# Refining a minibinder against protocatechuate 3,4-dioxygenase subunit alpha

The starting design is a 67-residue minibinder that sets two helices against the alpha subunit of bacterial protocatechuate 3,4-dioxygenase. Every structure and binding effect described here is predicted by computation, not measured.

Target sequence: MTTPSQTVGPFFGHALPYEGGPEIVAGARRDAIRVHGRVYDGAGAPVPDALVEIWQADETGTIPRGPGGLRRAVGGFSGFGRCPTGADGSYWFSTVKPGPVGAGAPYLAVLVFARGLLKPVFTRLYFPEDAHDEDPLLAEVPVARRDTLIAEREADGSYRFDIHLQGERETVFLGF

Starting design: QSLYEKIVEEYIEKLADELMEMFQKAYKKGKISKPELKFFLDLMANKFPDNEKARKKIERVKKQYGL

Predicted starting complex, target first:
């Protein structure tokens, strides 16, 4: 049995070592975007021992080439980032807005690992400035729930995306 | 030490299996397209570049779907 307050533990730590963490691209890049939010459980409490991962294409919708999982060069785009949540459930990333993959709107794939989850949960972060009405996945999400997949653009230009693992405000996860 | 490395490798293999199952289920349920399945599998290969068993499993799944 592992405790909720320990680090991500041997399983998370070994499975998820990755240089760079939440800084997928340097924050100083002119095209960098900031993404942040909090992870909540079904009771609305923050989840401080979660690990949030972003999986994404580059700004042209292309997969990065080379040894992505172990590459740590500043400015080298891996398509992958991870951020453990803080005590208040908060996470953040510095990245670029991806181009679309396939026919849909651009998105960041979001995975969350948390104590109490047997498998990671998987969702998408869509951007509010994009047209979504022809996105094949959003078309299958009930209209009332689509907003759980769309980030909010904040006054400072960052994107806020809260993740609710359960409950009435539950983020829509790609079901398995 | 090889024991530590072996534990890490087995964990990576198990994680890769779980992620591949998740993406395949999403595809079979129509939640992601075939190009998106390819996208996730290619990113997964980048995520586990040093684990030969994980890479072979990913390639096998790609071949299963004509990717």
């Amino acid at each position: 049995m592992t405790t909720p307050s320990q680090t991500v533990g041997p399983f998370f730590g070994h499975a998820l070592p990755y240089e760079g963490g939440p800084e997928i691209v340097a924050g100083a890049r002119r095209d960098a975007i900031r993404v942040h939010g909090r992870v909540y459980d079904g009771a609305g409490a923050p989840v401080p021992d979660a690990l949030v991962e972003i999986w994404q294409a580059d700004e042209t919708g292309t997969i990065p080439r080379g040894p992505g999982g172990l590459r740590r060069a500043v400015g080298g785009f891996s398509g992958f980032g991870r951020c453990p949540t803080g005590a208040d459930g908060s996470y953040w990333f510095s990245t670029v807005k991806p181009g679309p993959v396939g026919a849909g709107a651009p998105y960041l794939a979001v995975l969350v690992f948390a104590r109490g989850l047997l498998k990671p949960v998987f969702t998408r972060l869509y951007f509010p400035e994009d047209a979504h009405d022809e996105d094949p996945l959003l078309a299958e999400v009930p209209v009332a729930r689509r907003d759980t997949l769309i980030a909010e653009r904040e006054a400072d230009g960052s994107y806020r995306f809260d993740i609710h693992l359960q409950g009435e405000r539950e983020t829509v996860f790609l079901g398995f | 030490q090889s024991l530590y490395e072996k534990i890490v490798e087995e964990y990576i293999e198990k994680l890769a299996d779980e992620l591949m199952e998740m993406f395949q289920k999403a595809y079979k349920k129509g939640k992601i397209s075939k190009p998106e399945l390819k996208f996730f599998l290619d990113l997964m290969a980048n995520k586990f570049p040093d684990n030969e068993k994980a890479r072979k499993k990913i390639e096998r799944v790609k071949k299963q779907y004509g990717l």

The binder's L19, F23, L43 and M44 gather around W55, on a strand of the target. Helix 1 also lies against target F11, F113, F122 and F176. Helix 2 reaches the loops carrying target I63, V101 and Y107, and forms salt bridges from binder E36 to target R124 and from binder K47 to target E53.

Each mutant makes a change to the incumbent, the best design so far, and is compared with it. Changes always name binder positions.

## 1. N46D

N46, on helix 2, hydrogen-bonds to the backbone of target P64 and rests against target G68. The calculation disfavors aspartate here, so the starting design stays.

The binder shifts, and D46 touches target G68 and L70 without the hydrogen bond. Binder L43 also loses target I63. A likely reason is that aspartate, though similar in size, lacks asparagine's ability to donate a hydrogen bond to a backbone carbonyl.

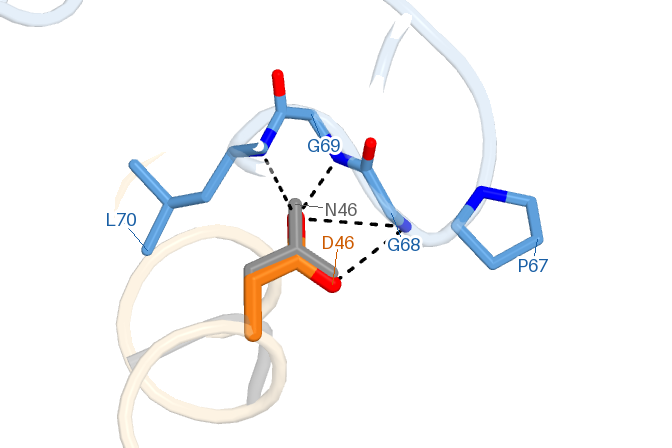
N46D beside target P67 through L70, with the old binder overlaid on the new pose; in the close-ups, the old side chain is gray, the new one orange and the target blue. Only one of the repeated predictions is pictured each time, with dashes for its possible hydrogen bonds; the discussion ignores those that don't recur across predictions.

## 2. M22V

M22, on helix 1, packs against target F122 and F176. The valine mutant is a poorer predicted binder and is dropped.

V22 only grazes target F122 and L174, while helix 2 loses the contact from binder L43 to target I63 and the hydrogen bond from binder N46. Valine is probably too short to reach both aromatic rings.

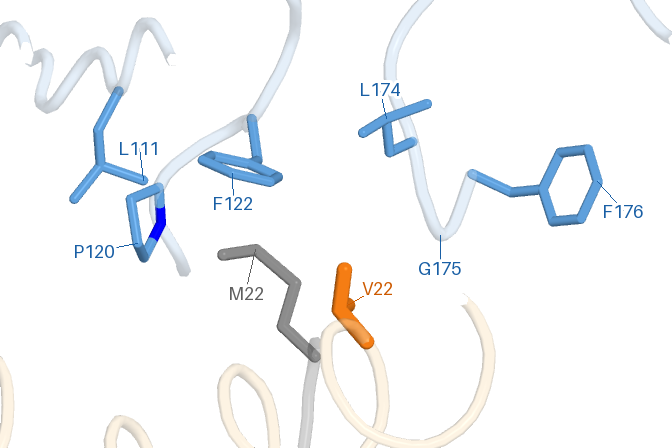
M22V near target F122, L174 and F176.

## 3. E21A

E21, on helix 1, has no lasting contact with the target. Alanine leaves predicted binding about the same, and the incumbent stands.

A21 makes no steady contact either, suggesting that the glutamate's charge contributes little to the interface.

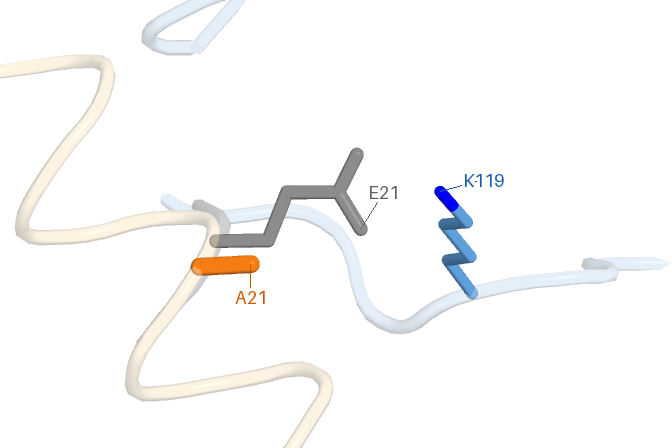
E21A with target K119.

## 4. L43I

L43, on helix 2, lies against target W55 and I63. Isoleucine is favored by the calculation, and this mutant becomes the incumbent.

I43 keeps both partners and adds target G79. Binder F40 now reaches target W55, and binder N46 moves its hydrogen bond from the backbone of target P64 to that of S78. The two side chains are equal in size and similarly hydrophobic, so the gain probably comes from shape: branching nearer the backbone seems to fit better here.

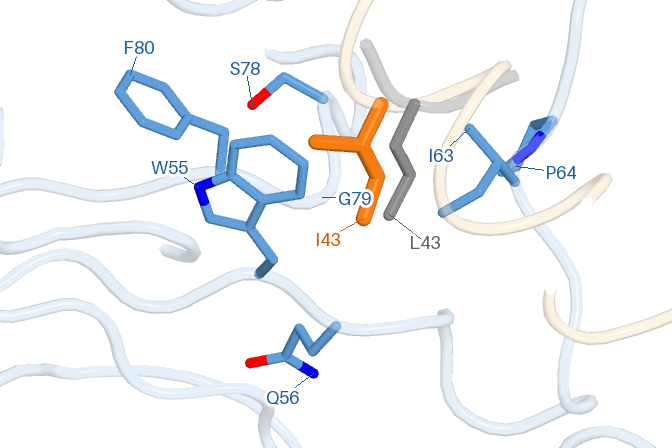
L43I among target W55, I63 and G79.

## 5. Y4W

Y4, near the start of helix 1, brushes target L16. The calculation finds little difference with tryptophan, so the change is not kept.

W4 just reaches target F11, and binder N46 gains a hydrogen bond to target R65 and contact with R72. The larger ring apparently finds too little surface to bury.

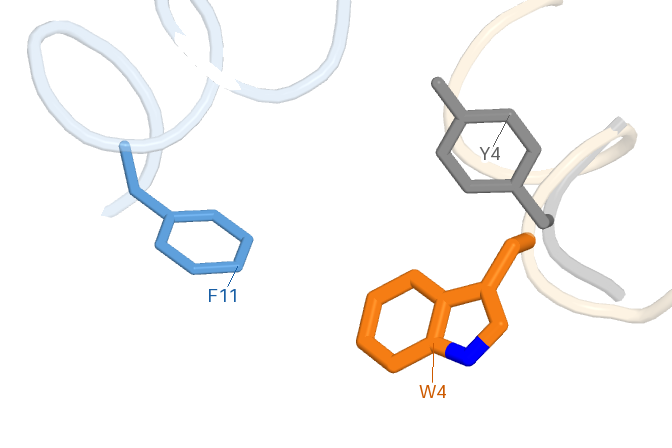
Y4W near target F11, with the old binder overlaid on the new pose.

## 6. N46Q

In the incumbent, N46 touches target R71 and hydrogen-bonds to the backbone of target S78. Glutamine makes a far poorer predicted binder and is discarded.

Q46 only skims target P64, R65, G66 and S78, and the binder moves. Binder L19 trades target W55 for L111, F39 loses target V101, and I43 loses target I63. Glutamine keeps the amide but adds a carbon. Taken with N46D, this suggests that the site needs both a hydrogen-bond donor and asparagine's short reach.

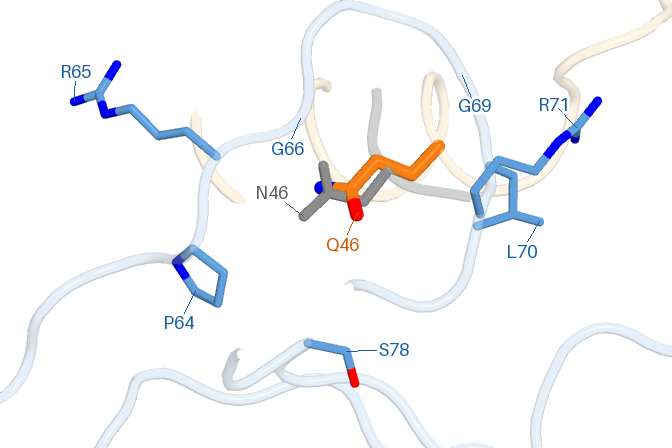
N46Q beside target P64, R65, G66 and S78.

## 7. Y11L

Binder Y11 hydrogen-bonded to the backbone of target F11 in the starting design, but in the incumbent it only brushes target P10. Leucine is about neutral in the calculation, and tyrosine stays.

Binder L11 packs against target F11, a reasonable hydrophobic pairing that may be too peripheral to matter.

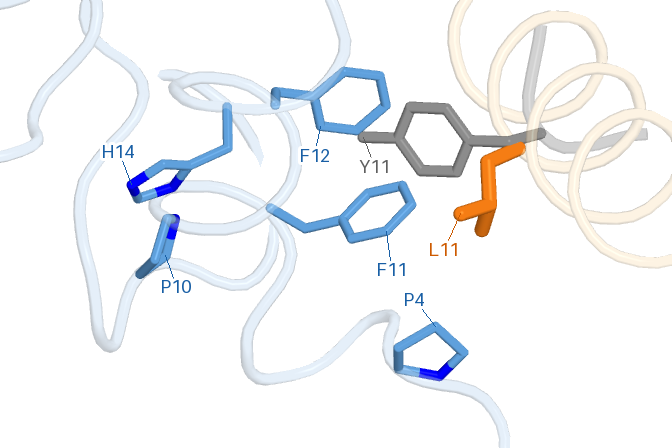
Y11L near target P10 and F11.

## 8. L15M

L15, on helix 1, rests on target H14 in the incumbent. Predicted binding hardly moves with methionine, and the incumbent remains.

M15 has no steady partner. Elsewhere, binder N46 and the backbone of binder D42 hydrogen-bond to target R65, and N46 meets target R72. Either these gains offset the loss, or none of these contacts carries much weight.

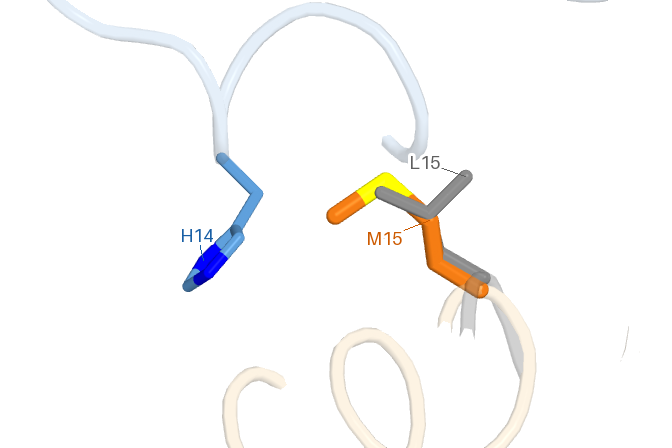
L15M beside target H14.

## 9. P35Y

P35, early in helix 2, sits against target G102. The calculation strongly disfavors tyrosine, so proline is retained.

Y35 makes only glancing contact with target I63, and the binder changes position. Binder F39 loses target V101 and binder N46 loses its bond to target S78, which new contacts with target P120 and E140 do not make up for. Glycine allows a close approach, probably leaving room for a compact proline but not an aromatic ring.

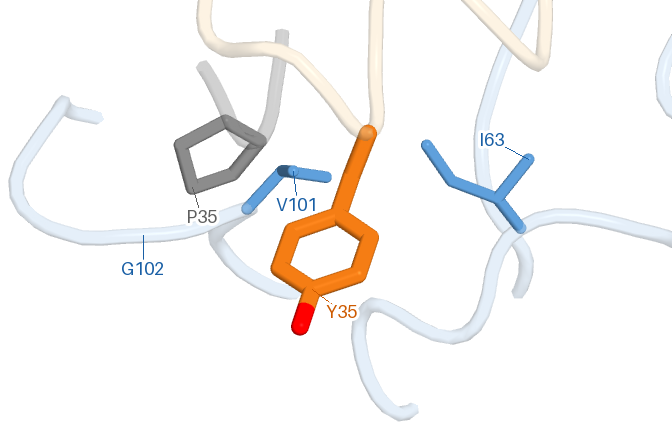
P35Y near target I63, V101 and G102.

## 10. Y11E

Binder Y11 is still in light contact with target P10. Glutamate gives a comparable predicted binder and is not adopted.

Binder E11 grazes target F12 and H14, while binder V8 and K31 pick up target G13 and E140, respectively. With aromatic, aliphatic and acidic side chains all faring alike, this position appears to contribute little.

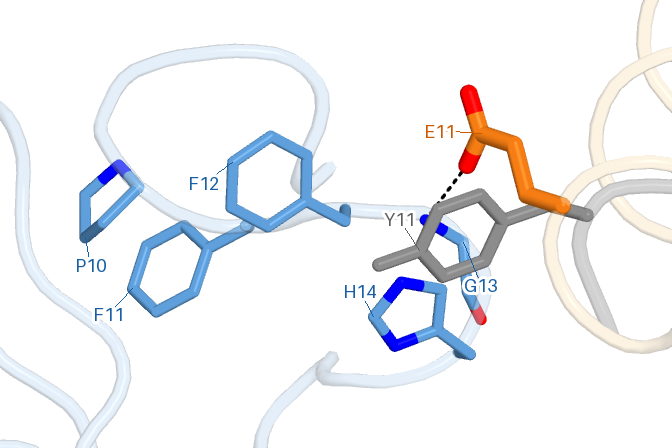
Y11E alongside target P10 through H14.

## 11. M44E

M44, on helix 2, packs against target W55. This mutant is heavily disfavored by the calculation and is set aside.

E44 loses the tryptophan and lies near target E53, another negative charge. The binder shifts: helix 1 gains contacts with target V8, F11 and P120, but binder L19 leaves target W55 and binder E36 no longer packs on target V101 and Y107. Charge repulsion and lost hydrophobic packing probably both contribute.

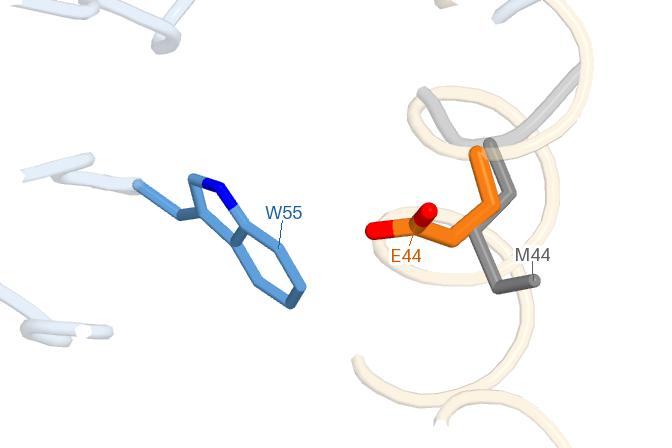
M44E near target W55, with the old binder overlaid on the new pose.

## 12. A26V

A26, on helix 1, touches F176, the target's last residue. With valine the design is a poorer predicted binder, so alanine stays.

V26 meets target G175 instead, and binder F40 loses target W55. The extra methyl groups may crowd a spot where alanine lets the aromatic ring lie close to the helix.

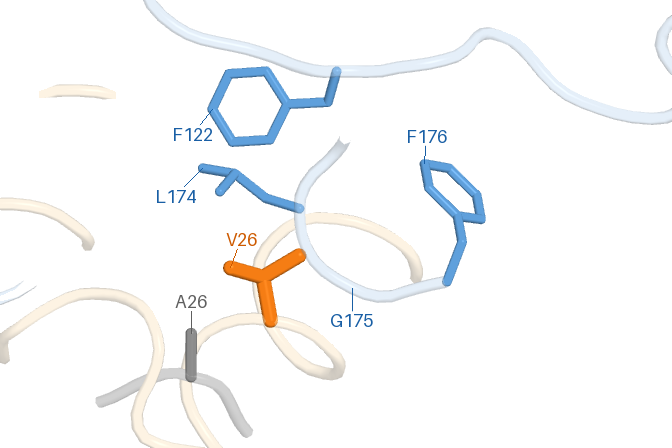
A26V beside target G175 and F176.

## 13. F39M

F39, on helix 2, contacts target Q56, A57, I63 and V101. The methionine mutant is a better predicted binder and takes over as the incumbent, with L43I retained.

M39 keeps target Q56, A57 and I63 but not V101. Binder N46 gains a hydrogen bond to target R65 and contact with R72, though these also appeared in neutral mutants. The contacts therefore do not explain the gain well; a flexible chain may simply settle between these loops more easily than a rigid ring.

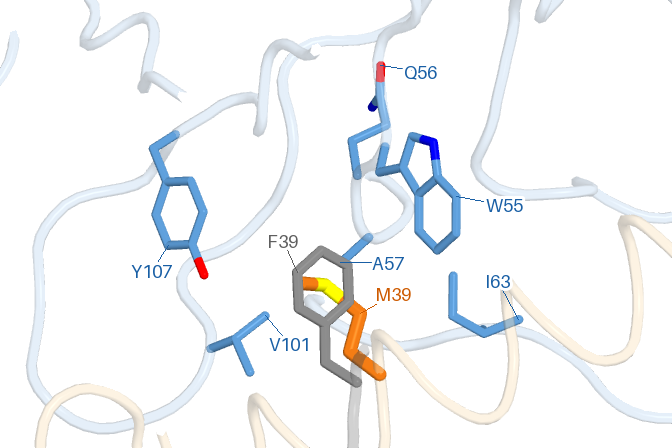
F39M among target Q56, A57, I63 and V101.

## 14. V8I

Binder V8, on helix 1, packs against target L16. Isoleucine makes no appreciable difference to the prediction and is not carried forward.

I8 merely brushes target P17. Binder N46 loses target R65 and R72, and binder R55 moves away from the like charge of target R71. The neutral result again suggests that the N46 contacts with those arginines are not decisive.

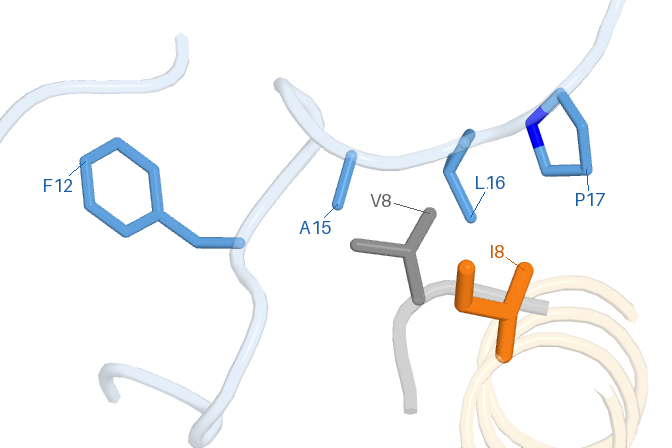
V8I near target L16 and P17.

## 15. P49Y

P49, in the loop after helix 2, makes slight contact with target R71. The calculation favors tyrosine, which joins L43I and F39M in a new incumbent.

Y49 packs against target P67, and binder M39 gains target Y107. Binder F40 loses target W55, N46 loses its bond to target R65, and binder R55 no longer sits near target R71. Aromatic rings often stack well on proline, a plausible source of the gain, and easing the repulsion between arginines may help.

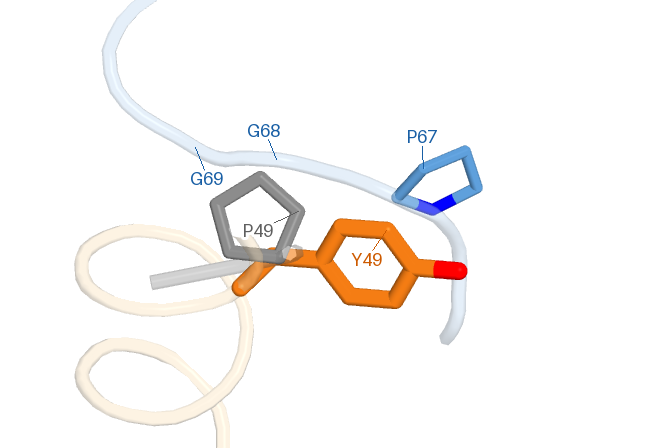
P49Y beside target P67, G68 and G69.

## 16. E36Y

E36, on helix 2, packs against target V101 and Y107, hydrogen-bonds to that tyrosine and forms a salt bridge with target R124. The mutant is a much poorer predicted binder, and the incumbent holds.

Y36 keeps the packing but loses both polar interactions. Binder M39 and F40 also lose target Y107, although F40 regains target W55. The carboxylate appears to be an anchor that a neutral ring cannot replace.

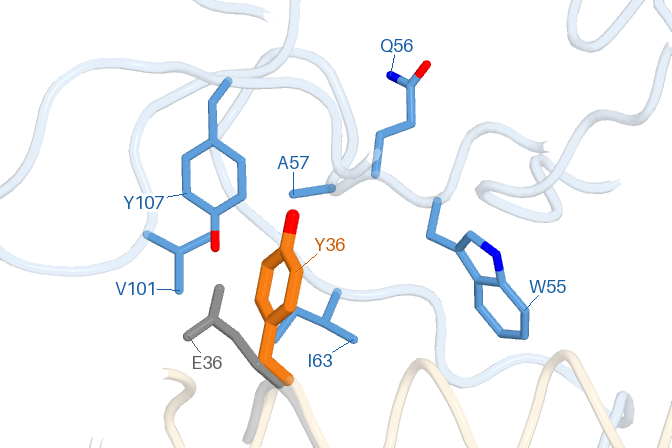
E36Y near target V101 and Y107, with the old binder overlaid on the new pose.

## 17. E9D

E9, on helix 1, makes no steady contact with the target. The calculation is essentially indifferent to aspartate, so glutamate stays.

D9 also lacks a partner, and shortening an acidic side chain away from the interface would be expected to do little.

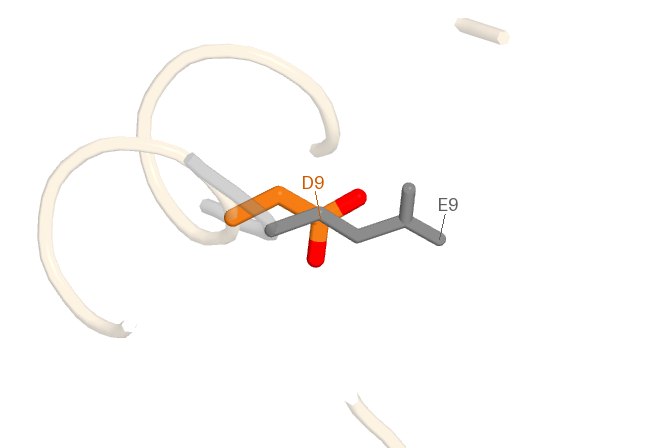
E9D, with no target residue close enough to be drawn.

## The final design

The best design is mutant 15, carrying F39M+L43I+P49Y. It is a far better predicted binder than the starting design, and its interface is modelled with confidence.

Final sequence: QSLYEKIVEEYIEKLADELMEMFQKAYKKGKISKPELKMFLDIMANKFYDNEKARKKIERVKKQYGL

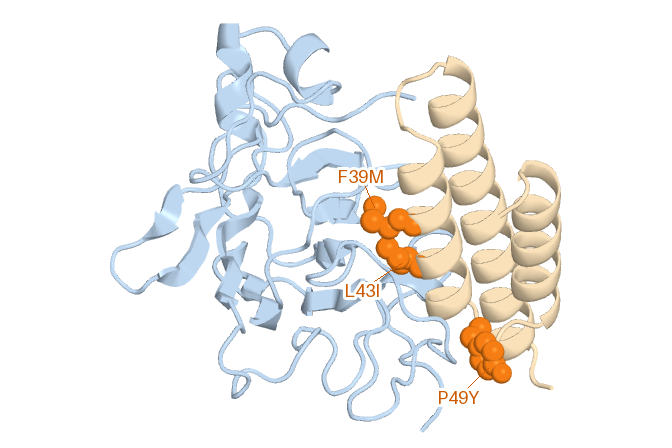
The whole final complex, with the target pale blue, the binder pale orange and the side chains that differ from the start as orange spheres.

## What this target wants

The predictions favor a hydrophobic cluster around target W55, supplied by binder L19, F23, I43 and M44, with binder F40 against target Y107, A109 and F122. Shape matters: isoleucine is preferred to leucine at binder position 43, and methionine to phenylalanine at 39. Near target F176, they favor a long hydrophobic side chain at binder position 22 and a small one at 26. At the edge, tyrosine at 49 offers a ring to target P67.

Among polar residues, the predictions favor glutamate at binder position 36, paired with target R124 and Y107, and asparagine at 46, bonded to the target's loop backbone. Binder K47 and K31 form salt bridges with target E53 and E140, respectively, though neither was varied.

The changes to avoid, by these calculations, are an acid at binder position 44, tyrosine at 35 or 36, aspartate or glutamine at 46, and valine at 22 or 26. The changes tried at binder positions 4, 8, 9, 11, 15 and 21 have little predicted effect, and all the gains lie on helix 2 and the loop that follows it.